Fitting an antibody to the RNA-binding protein YhbY

This site on YhbY, a bacterial RNA-binding protein involved in ribosome assembly, posed a mixed chemical problem. One helix carried several arginines, another carried acidic side chains beside a tyrosine, and the neighbouring strands offered leucines and valines. A single antibody Fv had to face positive, negative and greasy surfaces at once.

Target sequence: MAMTALTGKQRRYLRGLGNELTPVVMIGRNGLSGTVLRTLADAFNNAELVKVKLQDGFDGVRYDVAEELAQNVSAQLVHVLGKTILLYRRHLEKPKIILP

Starting Fv: VH: QVQLVQSGAEVKKPGASVKVSCKGSGYTFTDYDMHWVRQAPGQRLEWIGEIDPSLGITYYNQKFKGRVTLTVDISASTAYMELSSLRSEDTAVYYCARDDDDENLNYYLDVWGQGTLVTVSS VL: DVVMTQSPLSLPVTPGEPASISCRSSQSLVLKSGKIMLNWYLQKPGQSPQLLIYGASNRFSGVPDRFSGSGSGTDFTLKISRVEAEDVGVYYCMQDYSIPDTFGQGTKVEIK

Predicted structure:
């Protein structure tokens, strides 16, 4: 699992790209599920940067969920803001984001 | 040099509102979340909420929900905290603080504004 | 809310001697990854808070090495190996494990 850690500069760059993203994955009262993971994996089929929202009923630890999401879909954690999580996964075949 | 400079002291009557500004300089304003924290005289620090300046997404301490609004003006690199329906117990120094992290995603408030005294008295 | 409890609340010290401040949380602050969501701040007289320690034990840039943090779970300690006059002020522990972020009562360190 040799994913290179993102530098601070790279994370700030990715946050900038993510400003306009609408969350496409929602995590609610039931927490992390197979359905959530499949939705997230599918979102990465067409994007390298994906935003997840923790809904009002979420009662877990946001940082644990963020790291767990990243691990389960082989993505890198970019940013956690309150209940919003930004994840990055480079396309091996068709990369579109050029990291600085 | 990274700096957060807040607006001046305010005196308000109960029931009024106050809006405190926090201007950031020396860094890219939208790259860092902004927190607001207050300290009543002789009391502990109390977290009010946080805002992502790029999207305007906010999270509030439930104690203040309904009375506090956090906003930003990106073009002015300025965050605002507005507190309404003021009570005498809202008398405090209000601080803004920038949220930063290291490469291992350890989070901390690395730069604080100088503080804004808000006095609520009849 | 996570309750943070500091002791002592007042700590008079003789310059050059060590100081130790305890912070206890009402629940564990340790993430599954092992990261510890506990920071220490110093508020010098008339100033805004400044960061000293993050992640329970990581010294922030520019903080003298006489400051050290330790602990895990619910029990944390800040130590000053040899107190200097510039170290006077109120020390706060803070958790950001869960919303809302919360602070301890503060420990006032002063020269006796």
């Amino acid at each position: 699992m040799a994913m290179t850690a993102l530098t601070g500069k790279q994370r700030r760059y990715l946050r900038g790209l993510g400003n306009e993203l609408t969350p496409v994955v929602m995590i609610g009262r039931n927490g992390l599920s197979g359905t959530v993971l499949r939705t997230l994996a599918d979102a990465f089929n067409n994007a390298e940067l994906v935003k997840v929202k923790l809904q009002d009923g979420f009662d877990g630890v946001r940082y644990d969920v963020a790291e767990e999401l990243a691990q389960n879909v082989s993505a890198q954690l970019v940013h956690v803001l309150g209940k919003t999580i930004l994840l990055y996964r480079r396309h091996l075949e068709k990369p579109k984001i050029i990291l600085p | 040099q990274v700096q957060l400079v807040q607006s001046g002291a305010e005196v308000k009557k109960p029931g009024a509102s106050v809006k405190v500004s926090c201007k950031g300089s020396g860094y890219t304003f939208t790259d860092y979340d902004m927190h607001w924290v207050r300290q009543a005289p002789g009391q502990r620090l109390e977290w009010i909420g946080e805002i992502d300046p790029s999207l305007g997404i906010t999270y509030y301490n439930q104690k203040f929900k309904g009375r506090v609004t956090l906003t930003v003006d990106i073009s002015a690199s300025t965050a605002y905290m507005e507190l309404s329906s003021l009570r005498s117990e809202d008398t405090a120094v209000y601080y803004c603080a920038r949220d930063d992290d290291d490469e291992n995603l350890n989070y901390y408030l690395d730069v604080w504004g100088q503080g804004t005294l808000v006095t609520v008295s009849s | 809310d996570v309750v943070m409890t500091q002791s002592p609340l007042s700590l008079p010290v003789t310059p050059g001697e060590p100081a130790s401040i305890s912070c206890r949380s009402s629940q564990s602050l340790v993430l599954k990854s092992g990261k510890i969501m506990l920071n220490w701040y110093l508020q010098k007289p008339g100033q805004s808070p400044q960061l000293l320690i993050y992640g329970a034990s990581n010294r922030f840039s520019g903080v003298p090495d006489r400051f050290s943090g330790s602990g895990s779970g619910t029990d944390f300690t800040l130590k000053i190996s040899r107190v200097e006059a510039e170290d006077v002020g109120v020390y706060y522990c803070m958790q950001d494990y869960s919303i809302p972020d919360t602070f301890g009562q503060g420990t006032k360190v002063e020269i006796k």

All structures here were computer models, and the binding outcomes were predicted from them, not measured. Numbering runs sequentially along each chain. Antibody residues are marked heavy or light, and all others belong to the target. Each step was made on, and compared with, the best design so far, called the template.

1. Swapping heavy Asp33 to Asn and light Ser33 to Met made predicted binding far weaker. The aspartate had formed a salt bridge with target Arg15 and a hydrogen bond to His79, while the serine had hydrogen-bonded to Glu67. The variant could not be placed reliably, but losing the charge beside Arg15 was a plausible cost.

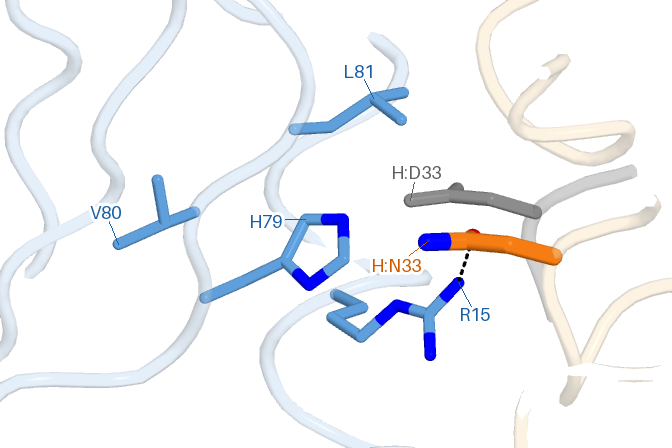
Heavy Asp33 to Asn, with the old side chain gray, the new one orange, and target Arg15, His79 and Leu81 blue. Dashes in these pictures mark polar contacts in a single prediction; some don't hold up in repeat predictions, and the text doesn't count them.

2. Heavy Tyr59 to Lys with light Lys32 to Ser gave a much poorer predicted binder. The tyrosine had rested against target Gly82 and Lys83, and the original lysine against Asp64. No dependable pose emerged, though a new positive charge near target Lys83 and a missing one near Asp64 could both have hurt.

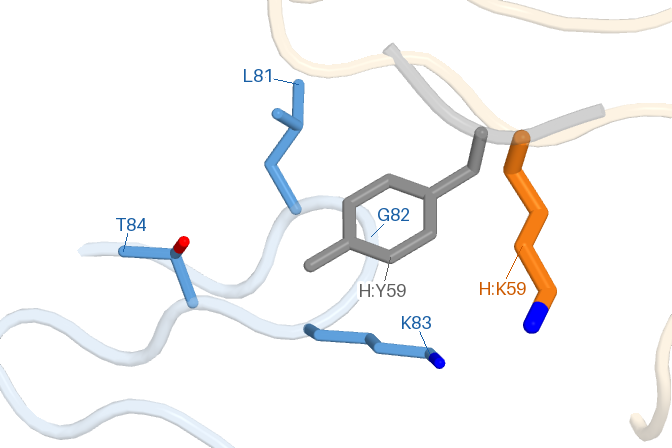
Heavy Tyr59 to Lys beside target Gly82 and Lys83.

3. Heavy Asp52 to Trp and heavy Ile57 to Tyr were together predicted to be harmless, but no improvement, so the template stayed. Both original residues had touched target Leu81. The tryptophan spread across His79, Leu81 and Thr84, and the tyrosine met Thr84. This patch apparently had room for aromatic bulk without rewarding it.

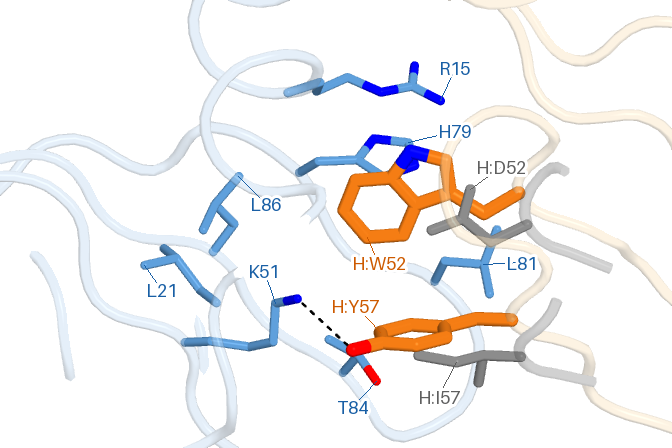
Heavy Asp52 to Trp and Ile57 to Tyr near target His79, Leu81 and Thr84.

4. Heavy Tyr32 to Gly, Asp33 to Asn and Ser54 to Asp, plus light Lys32 to Ser, came out far behind in the prediction. The original residues had contacted target Arg12, Arg15, Asn19 and Asp64, respectively, and the new arrangement was too uncertain to read. Swaps from steps 1 and 2 recurred here, again without being isolated.

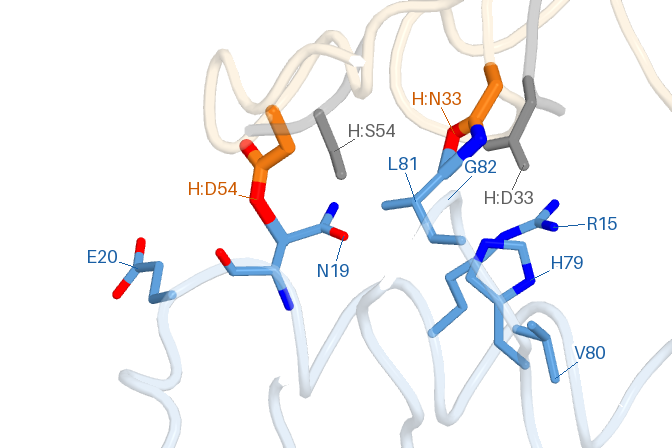
Heavy Asp33 to Asn and Ser54 to Asp near target Arg15, Asn19 and His79.

5. Heavy Asp52 to Val and Tyr107 to Arg, with light Tyr97 to Trp and Ile99 to Thr, were predicted to be harmful. The replaced side chains had lain against target Leu81, Tyr63, Val61 and Arg62, in that order. Without a trustworthy model of the complex, the loss could not be traced to any one of them.

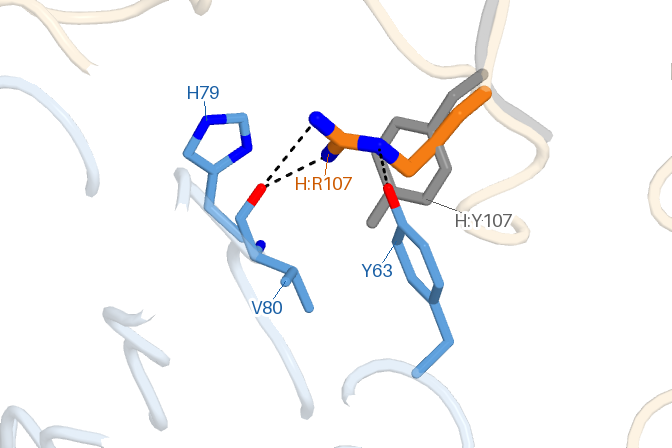
Heavy Tyr107 to Arg beside target Tyr63, His79 and Val80.

6. Heavy Ile57 to Val with light Ile99 to Leu produced a better predicted binder, which became the template. The shorter valine only grazed target Leu81, while the leucine kept the contacts with Arg62 and Gly82. The backbones of light Asp96 and Tyr97 gained hydrogen bonds to target Arg62, although light Ser33 lost its bond to target Glu67. These conservative swaps may have let the light chain's third loop settle better.

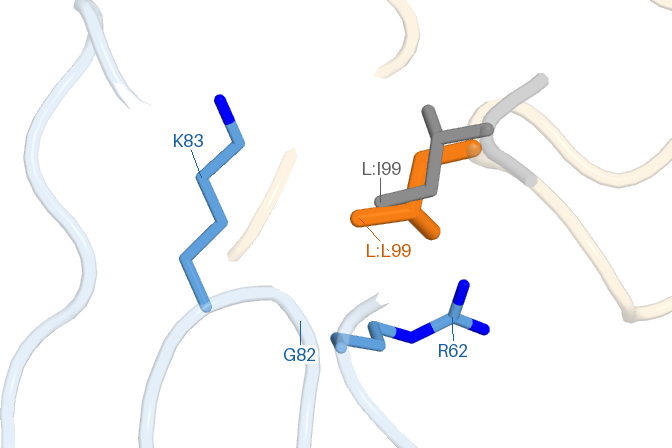
Light Ile99 to Leu beside target Arg62, Gly82 and Lys83.

7. With heavy Leu105 to Gly and light Lys32 to Gly, predicted binding was weaker. The leucine's packing against target Arg11 and Leu77 all but vanished. Light Gly32 kept the backbone hydrogen bond to target Asp64, but lost the lysine's packing there and its salt bridge to Glu68. The side chains themselves seemed to matter at one or both positions.

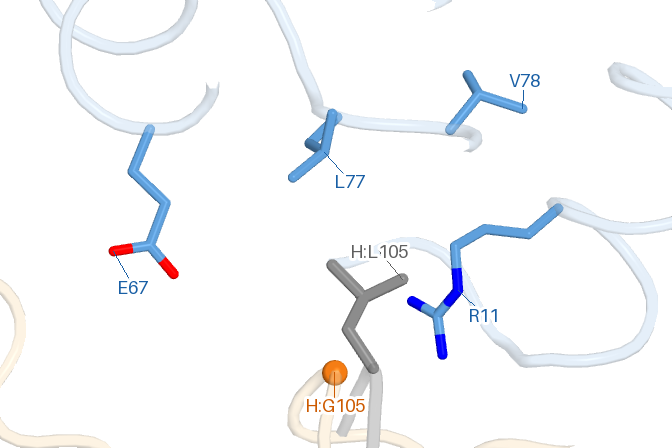
Heavy Leu105 to Gly near target Arg11 and Leu77.

8. Heavy Leu55 to Phe, Leu105 to Ile and Tyr107 to Arg, plus light Tyr97 to Arg, came out about level in the prediction and were not kept. The phenylalanine added contact with target Glu20, and the isoleucine held Leu77 while trading Arg11 for Tyr63 and Glu67. Heavy Arg107 still lay on target Tyr63 but approached the like charge of Arg62. Light Arg97 kept target Val61 but lost the backbone bond to Arg62. Gains and losses may have cancelled.

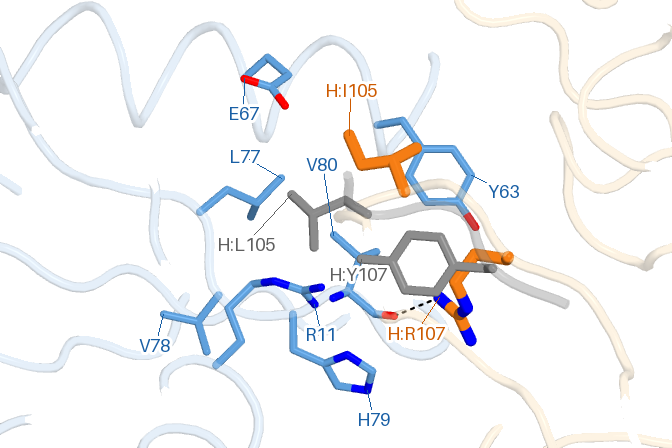
Heavy Tyr107 to Arg and Leu105 to Ile near target Tyr63, Glu67 and Leu77.

9. Heavy Tyr32 to Pro, Ser54 to Asp and Leu105 to Lys, with light Leu99 to Trp, made a far poorer predicted binder. Its pose was unresolved, leaving only the old contacts as clues. A lysine might have been repelled where leucine had touched target Arg11, and a tryptophan might have crowded Arg62 and Gly82.

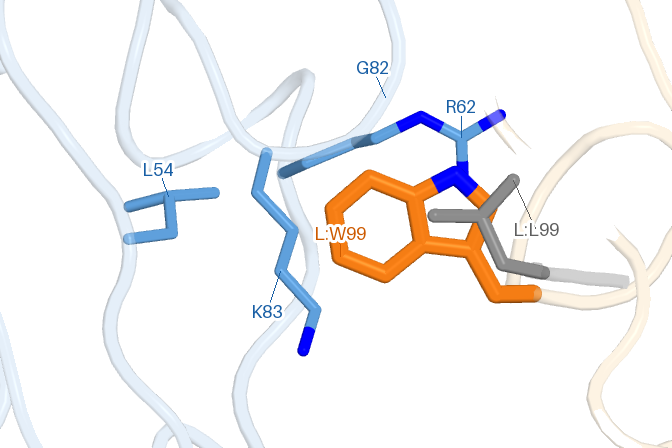
Light Leu99 to Trp near target Arg62 and Gly82.

10. Heavy Glu50 to Phe and light Tyr97 to Phe weakened predicted binding. The glutamate had touched target Leu81 and hydrogen-bonded to the Gly82 backbone, whereas its replacement merely leaned on Gly82. Light Phe97 stayed on target Val61 without the backbone bond to Arg62. The missing hydrogen bonds probably contributed.

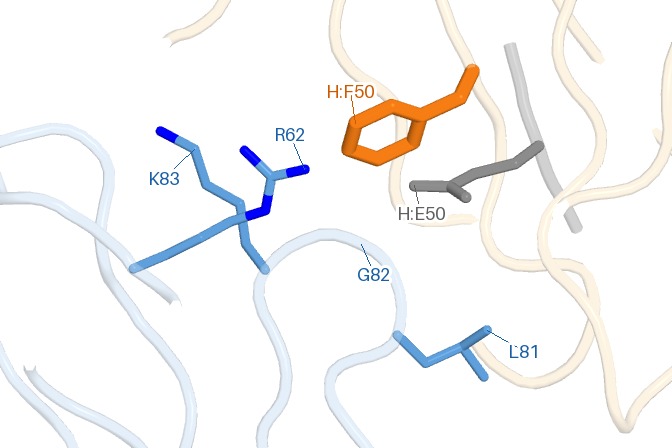
Heavy Glu50 to Phe beside target Arg62, Leu81 and Gly82.

11. Heavy Thr30 to Asp with light Leu31 to Tyr was predicted to be very harmful. The threonine had only brushed target Arg15, and the aspartate found no lasting partner. The tyrosine extended the leucine's contact with target Tyr63 to Val61 and Asp64, while light Asp96 lost hydrogen bonds to target Arg62 and Tyr63. Crowding was possible, but the contacts did not explain so large a drop.

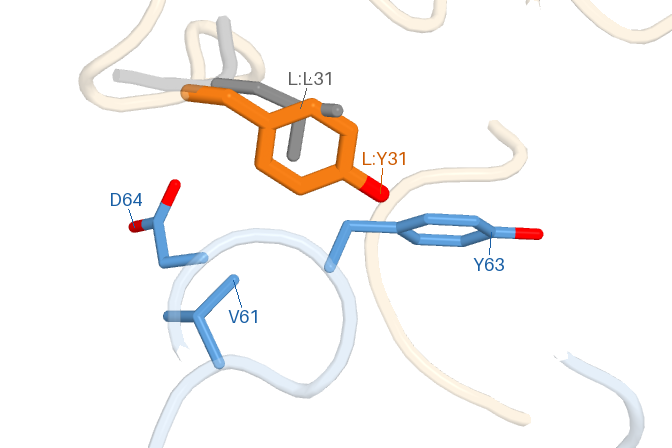
Light Leu31 to Tyr beside target Val61, Tyr63 and Asp64.

12. Heavy Tyr59 to Met and light Tyr97 to Asn fell far behind in the prediction. The methionine retained target Gly82 but not Lys83. The small, polar asparagine hardly reached Val61, and the backbone bond to Arg62 disappeared. Heavy Glu50 also lost its bond to target Gly82, so thinner packing may have loosened neighbouring contacts.

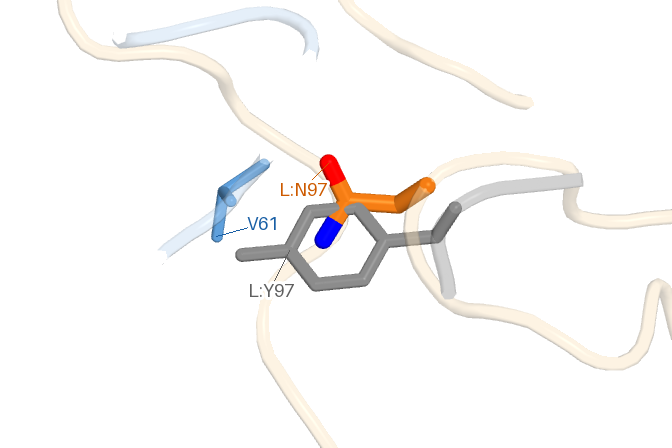
Light Tyr97 to Asn beside target Val61.

13. Heavy Ile51 to Arg and light Tyr97 to Leu came out ahead in the prediction, and both entered the template. The arginine, like the isoleucine, scarcely met target Leu81. The leucine preserved the Val61 packing and the backbone bond to Arg62, so neither required a ring. Nearby, heavy Leu55 moved from target Asn19 to Lys51, and heavy Ser54 bonded to the backbone of target Gly16. A shift in that loop may have helped.

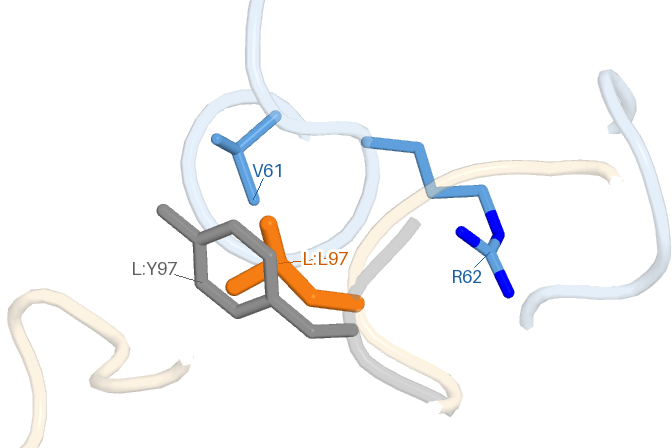
Light Tyr97 to Leu beside target Val61 and Arg62.

14. Heavy Asp52 to Ser, Ser54 to Gly and Asn104 to Ser, with light Lys32 to Arg, made predicted binding stronger and were all carried forward. Heavy Ser52 stayed on target Leu81 but gave up a salt bridge to Arg15. Heavy Gly54 lost the bond to target Gly16 while keeping a backbone bond to Asn19, and heavy position 104 remained marginal. The arginine reproduced the lysine's contacts with target Asp64 and Glu68. The benefit may have been indirect, since heavy Pro53 gained a backbone bond to target Asn19 and heavy Asp101 a salt bridge to target Arg11.

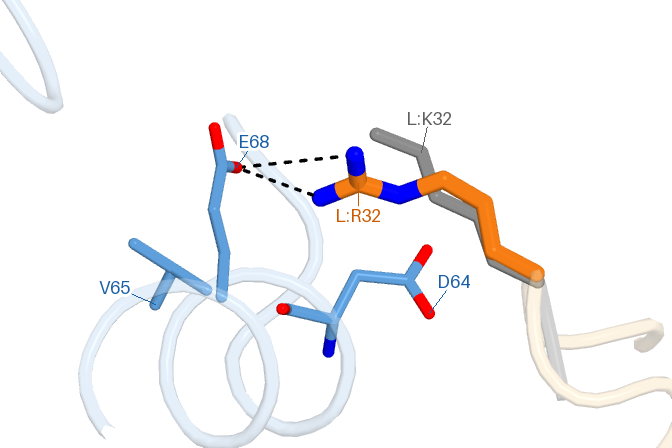
Light Lys32 to Arg near target Asp64 and Glu68.

15. Heavy Glu50 to Ile and Tyr59 to Asn, plus light Arg32 to Glu and Leu97 to Glu, yielded a much poorer predicted binder. The heavy swaps gave up the hydrogen bond to target Gly82 and the packing against Lys83. Light Glu97 kept the leucine's contacts, but light Glu32 lost the salt bridge to target Glu68 and put a negative charge beside Asp64. Repulsion was probably part of the cost.

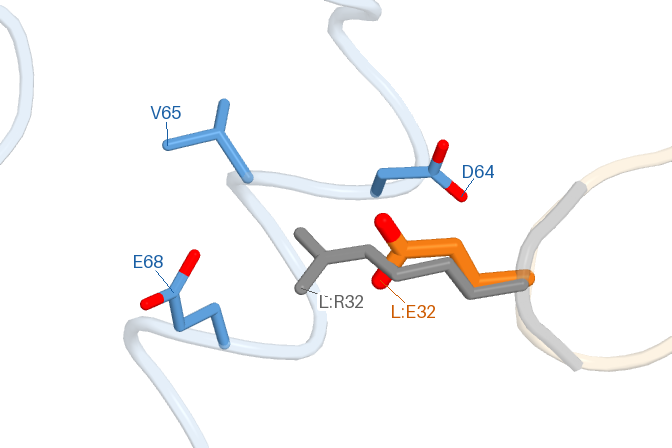
Light Arg32 to Glu near target Asp64 and Glu68.

16. After heavy Leu55 to Ala and light Arg32 to Gly, predicted binding was far weaker. The leucine had nestled against target Arg15, Gly18 and Lys51, whereas the alanine made only a backbone bond to Glu20. The glycine again forfeited the Asp64 packing and Glu68 salt bridge. Heavy Pro53 and Gly54 also let go of target Asn19, suggesting that their loop had shifted.

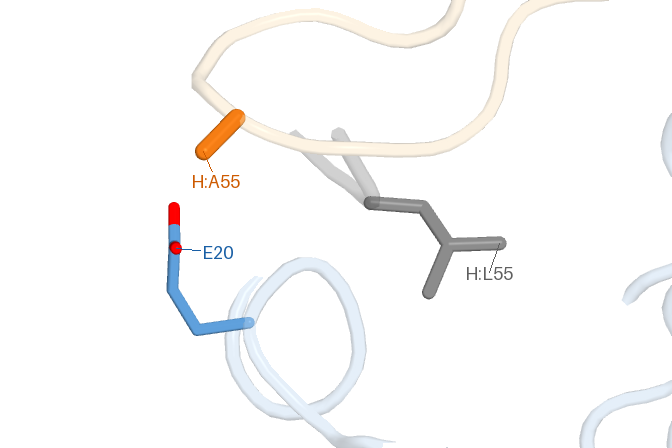
Heavy Leu55 to Ala near target Glu20, with the old binder laid onto the new pose.

17. Heavy Asp31 to Val with light Arg32 to Lys came out behind in the prediction. The valine kept the contacts with target Arg12 and Arg15 but removed a negative charge near them. The lysine held Asp64 without bridging to Glu68. Because lysine had made that bridge in earlier templates, its shorter reach was not a sufficient explanation.

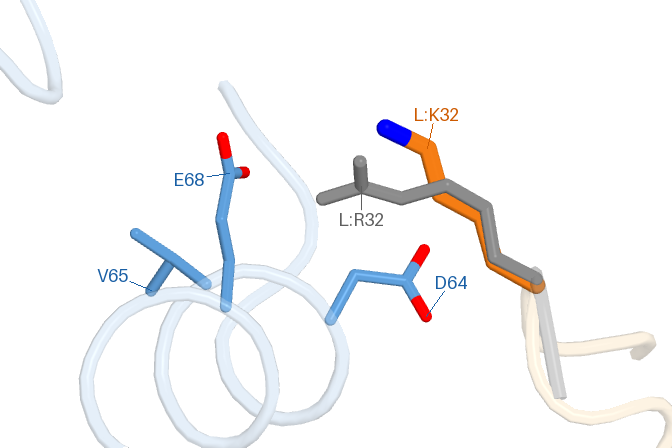
Light Arg32 to Lys near target Asp64 and Glu68.

18. Heavy Leu55 to Ile and Asp101 to Gly were predicted to be severely harmful. The isoleucine stayed on target Arg15, exchanging the Gly18 and Lys51 packing for contact with His79 and a backbone bond to Lys51. The glycine lost the aspartate's salt bridge to Arg11 and hydrogen bonds to Arg12 and His79. That looked the likelier cause, though the swaps were not separated.

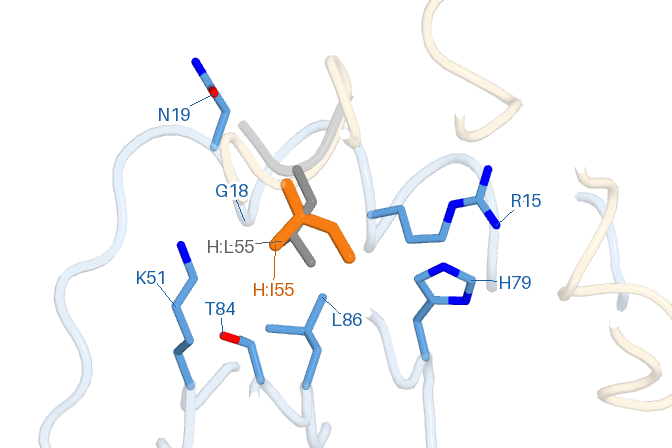
Heavy Leu55 to Ile among target Arg15, Gly18, Lys51 and His79.

The best design was the template from step 14, a far better predicted binder than the start, with a confidently modelled interface. It carried heavy Ile51 to Arg, Asp52 to Ser, Ser54 to Gly, Ile57 to Val and Asn104 to Ser, plus light Lys32 to Arg, Tyr97 to Leu and Ile99 to Leu.

Final Fv: VH: QVQLVQSGAEVKKPGASVKVSCKGSGYTFTDYDMHWVRQAPGQRLEWIGERSPGLGVTYYNQKFKGRVTLTVDISASTAYMELSSLRSEDTAVYYCARDDDDESLNYYLDVWGQGTLVTVSS VL: DVVMTQSPLSLPVTPGEPASISCRSSQSLVLRSGKIMLNWYLQKPGQSPQLLIYGASNRFSGVPDRFSGSGSGTDFTLKISRVEAEDVGVYYCMQDLSLPDTFGQGTKVEIK

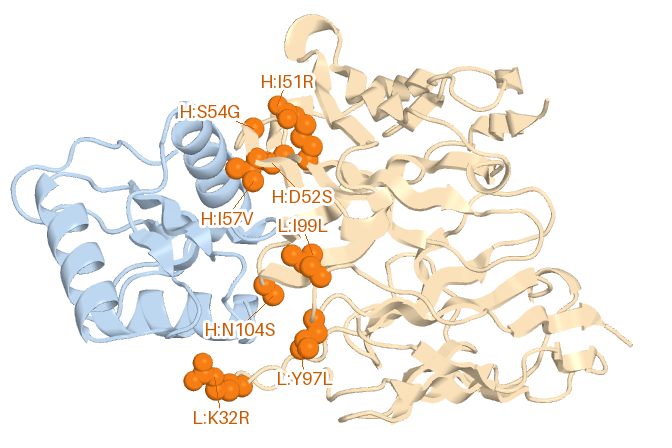
The final complex, with the target pale blue, the binder pale orange and side chains that differ from the start as orange spheres.

Since every step bundled swaps, the preferences at individual positions remained inferences. Overall, the predictions favored matching each charged patch locally. That meant acids at heavy 31, 33, 100 and 101 facing target Arg11, Arg12 and Arg15, and an acid at light 96 facing target Arg62. It also meant a long positive side chain at light 32, arginine in the best design, facing target Asp64 and Glu68.

Around those charges, they favored heavy Glu50 and Tyr59 at the target's Gly82 loop, and medium-sized hydrophobic residues for packing. Leucine served at heavy 55 against target Arg15 and Lys51, at heavy 105 against target Leu77, and at light 31, 97 and 99 around target Val61 to Tyr63. Small residues sufficed at heavy 52, 54 and 57. The predictions argued against neutralizing heavy Asp33 or Asp101, placing an acid at light 32, replacing heavy Tyr59, adding large rings at light 31 or 99, and trimming heavy 55, heavy 105 or light 32 to very small side chains.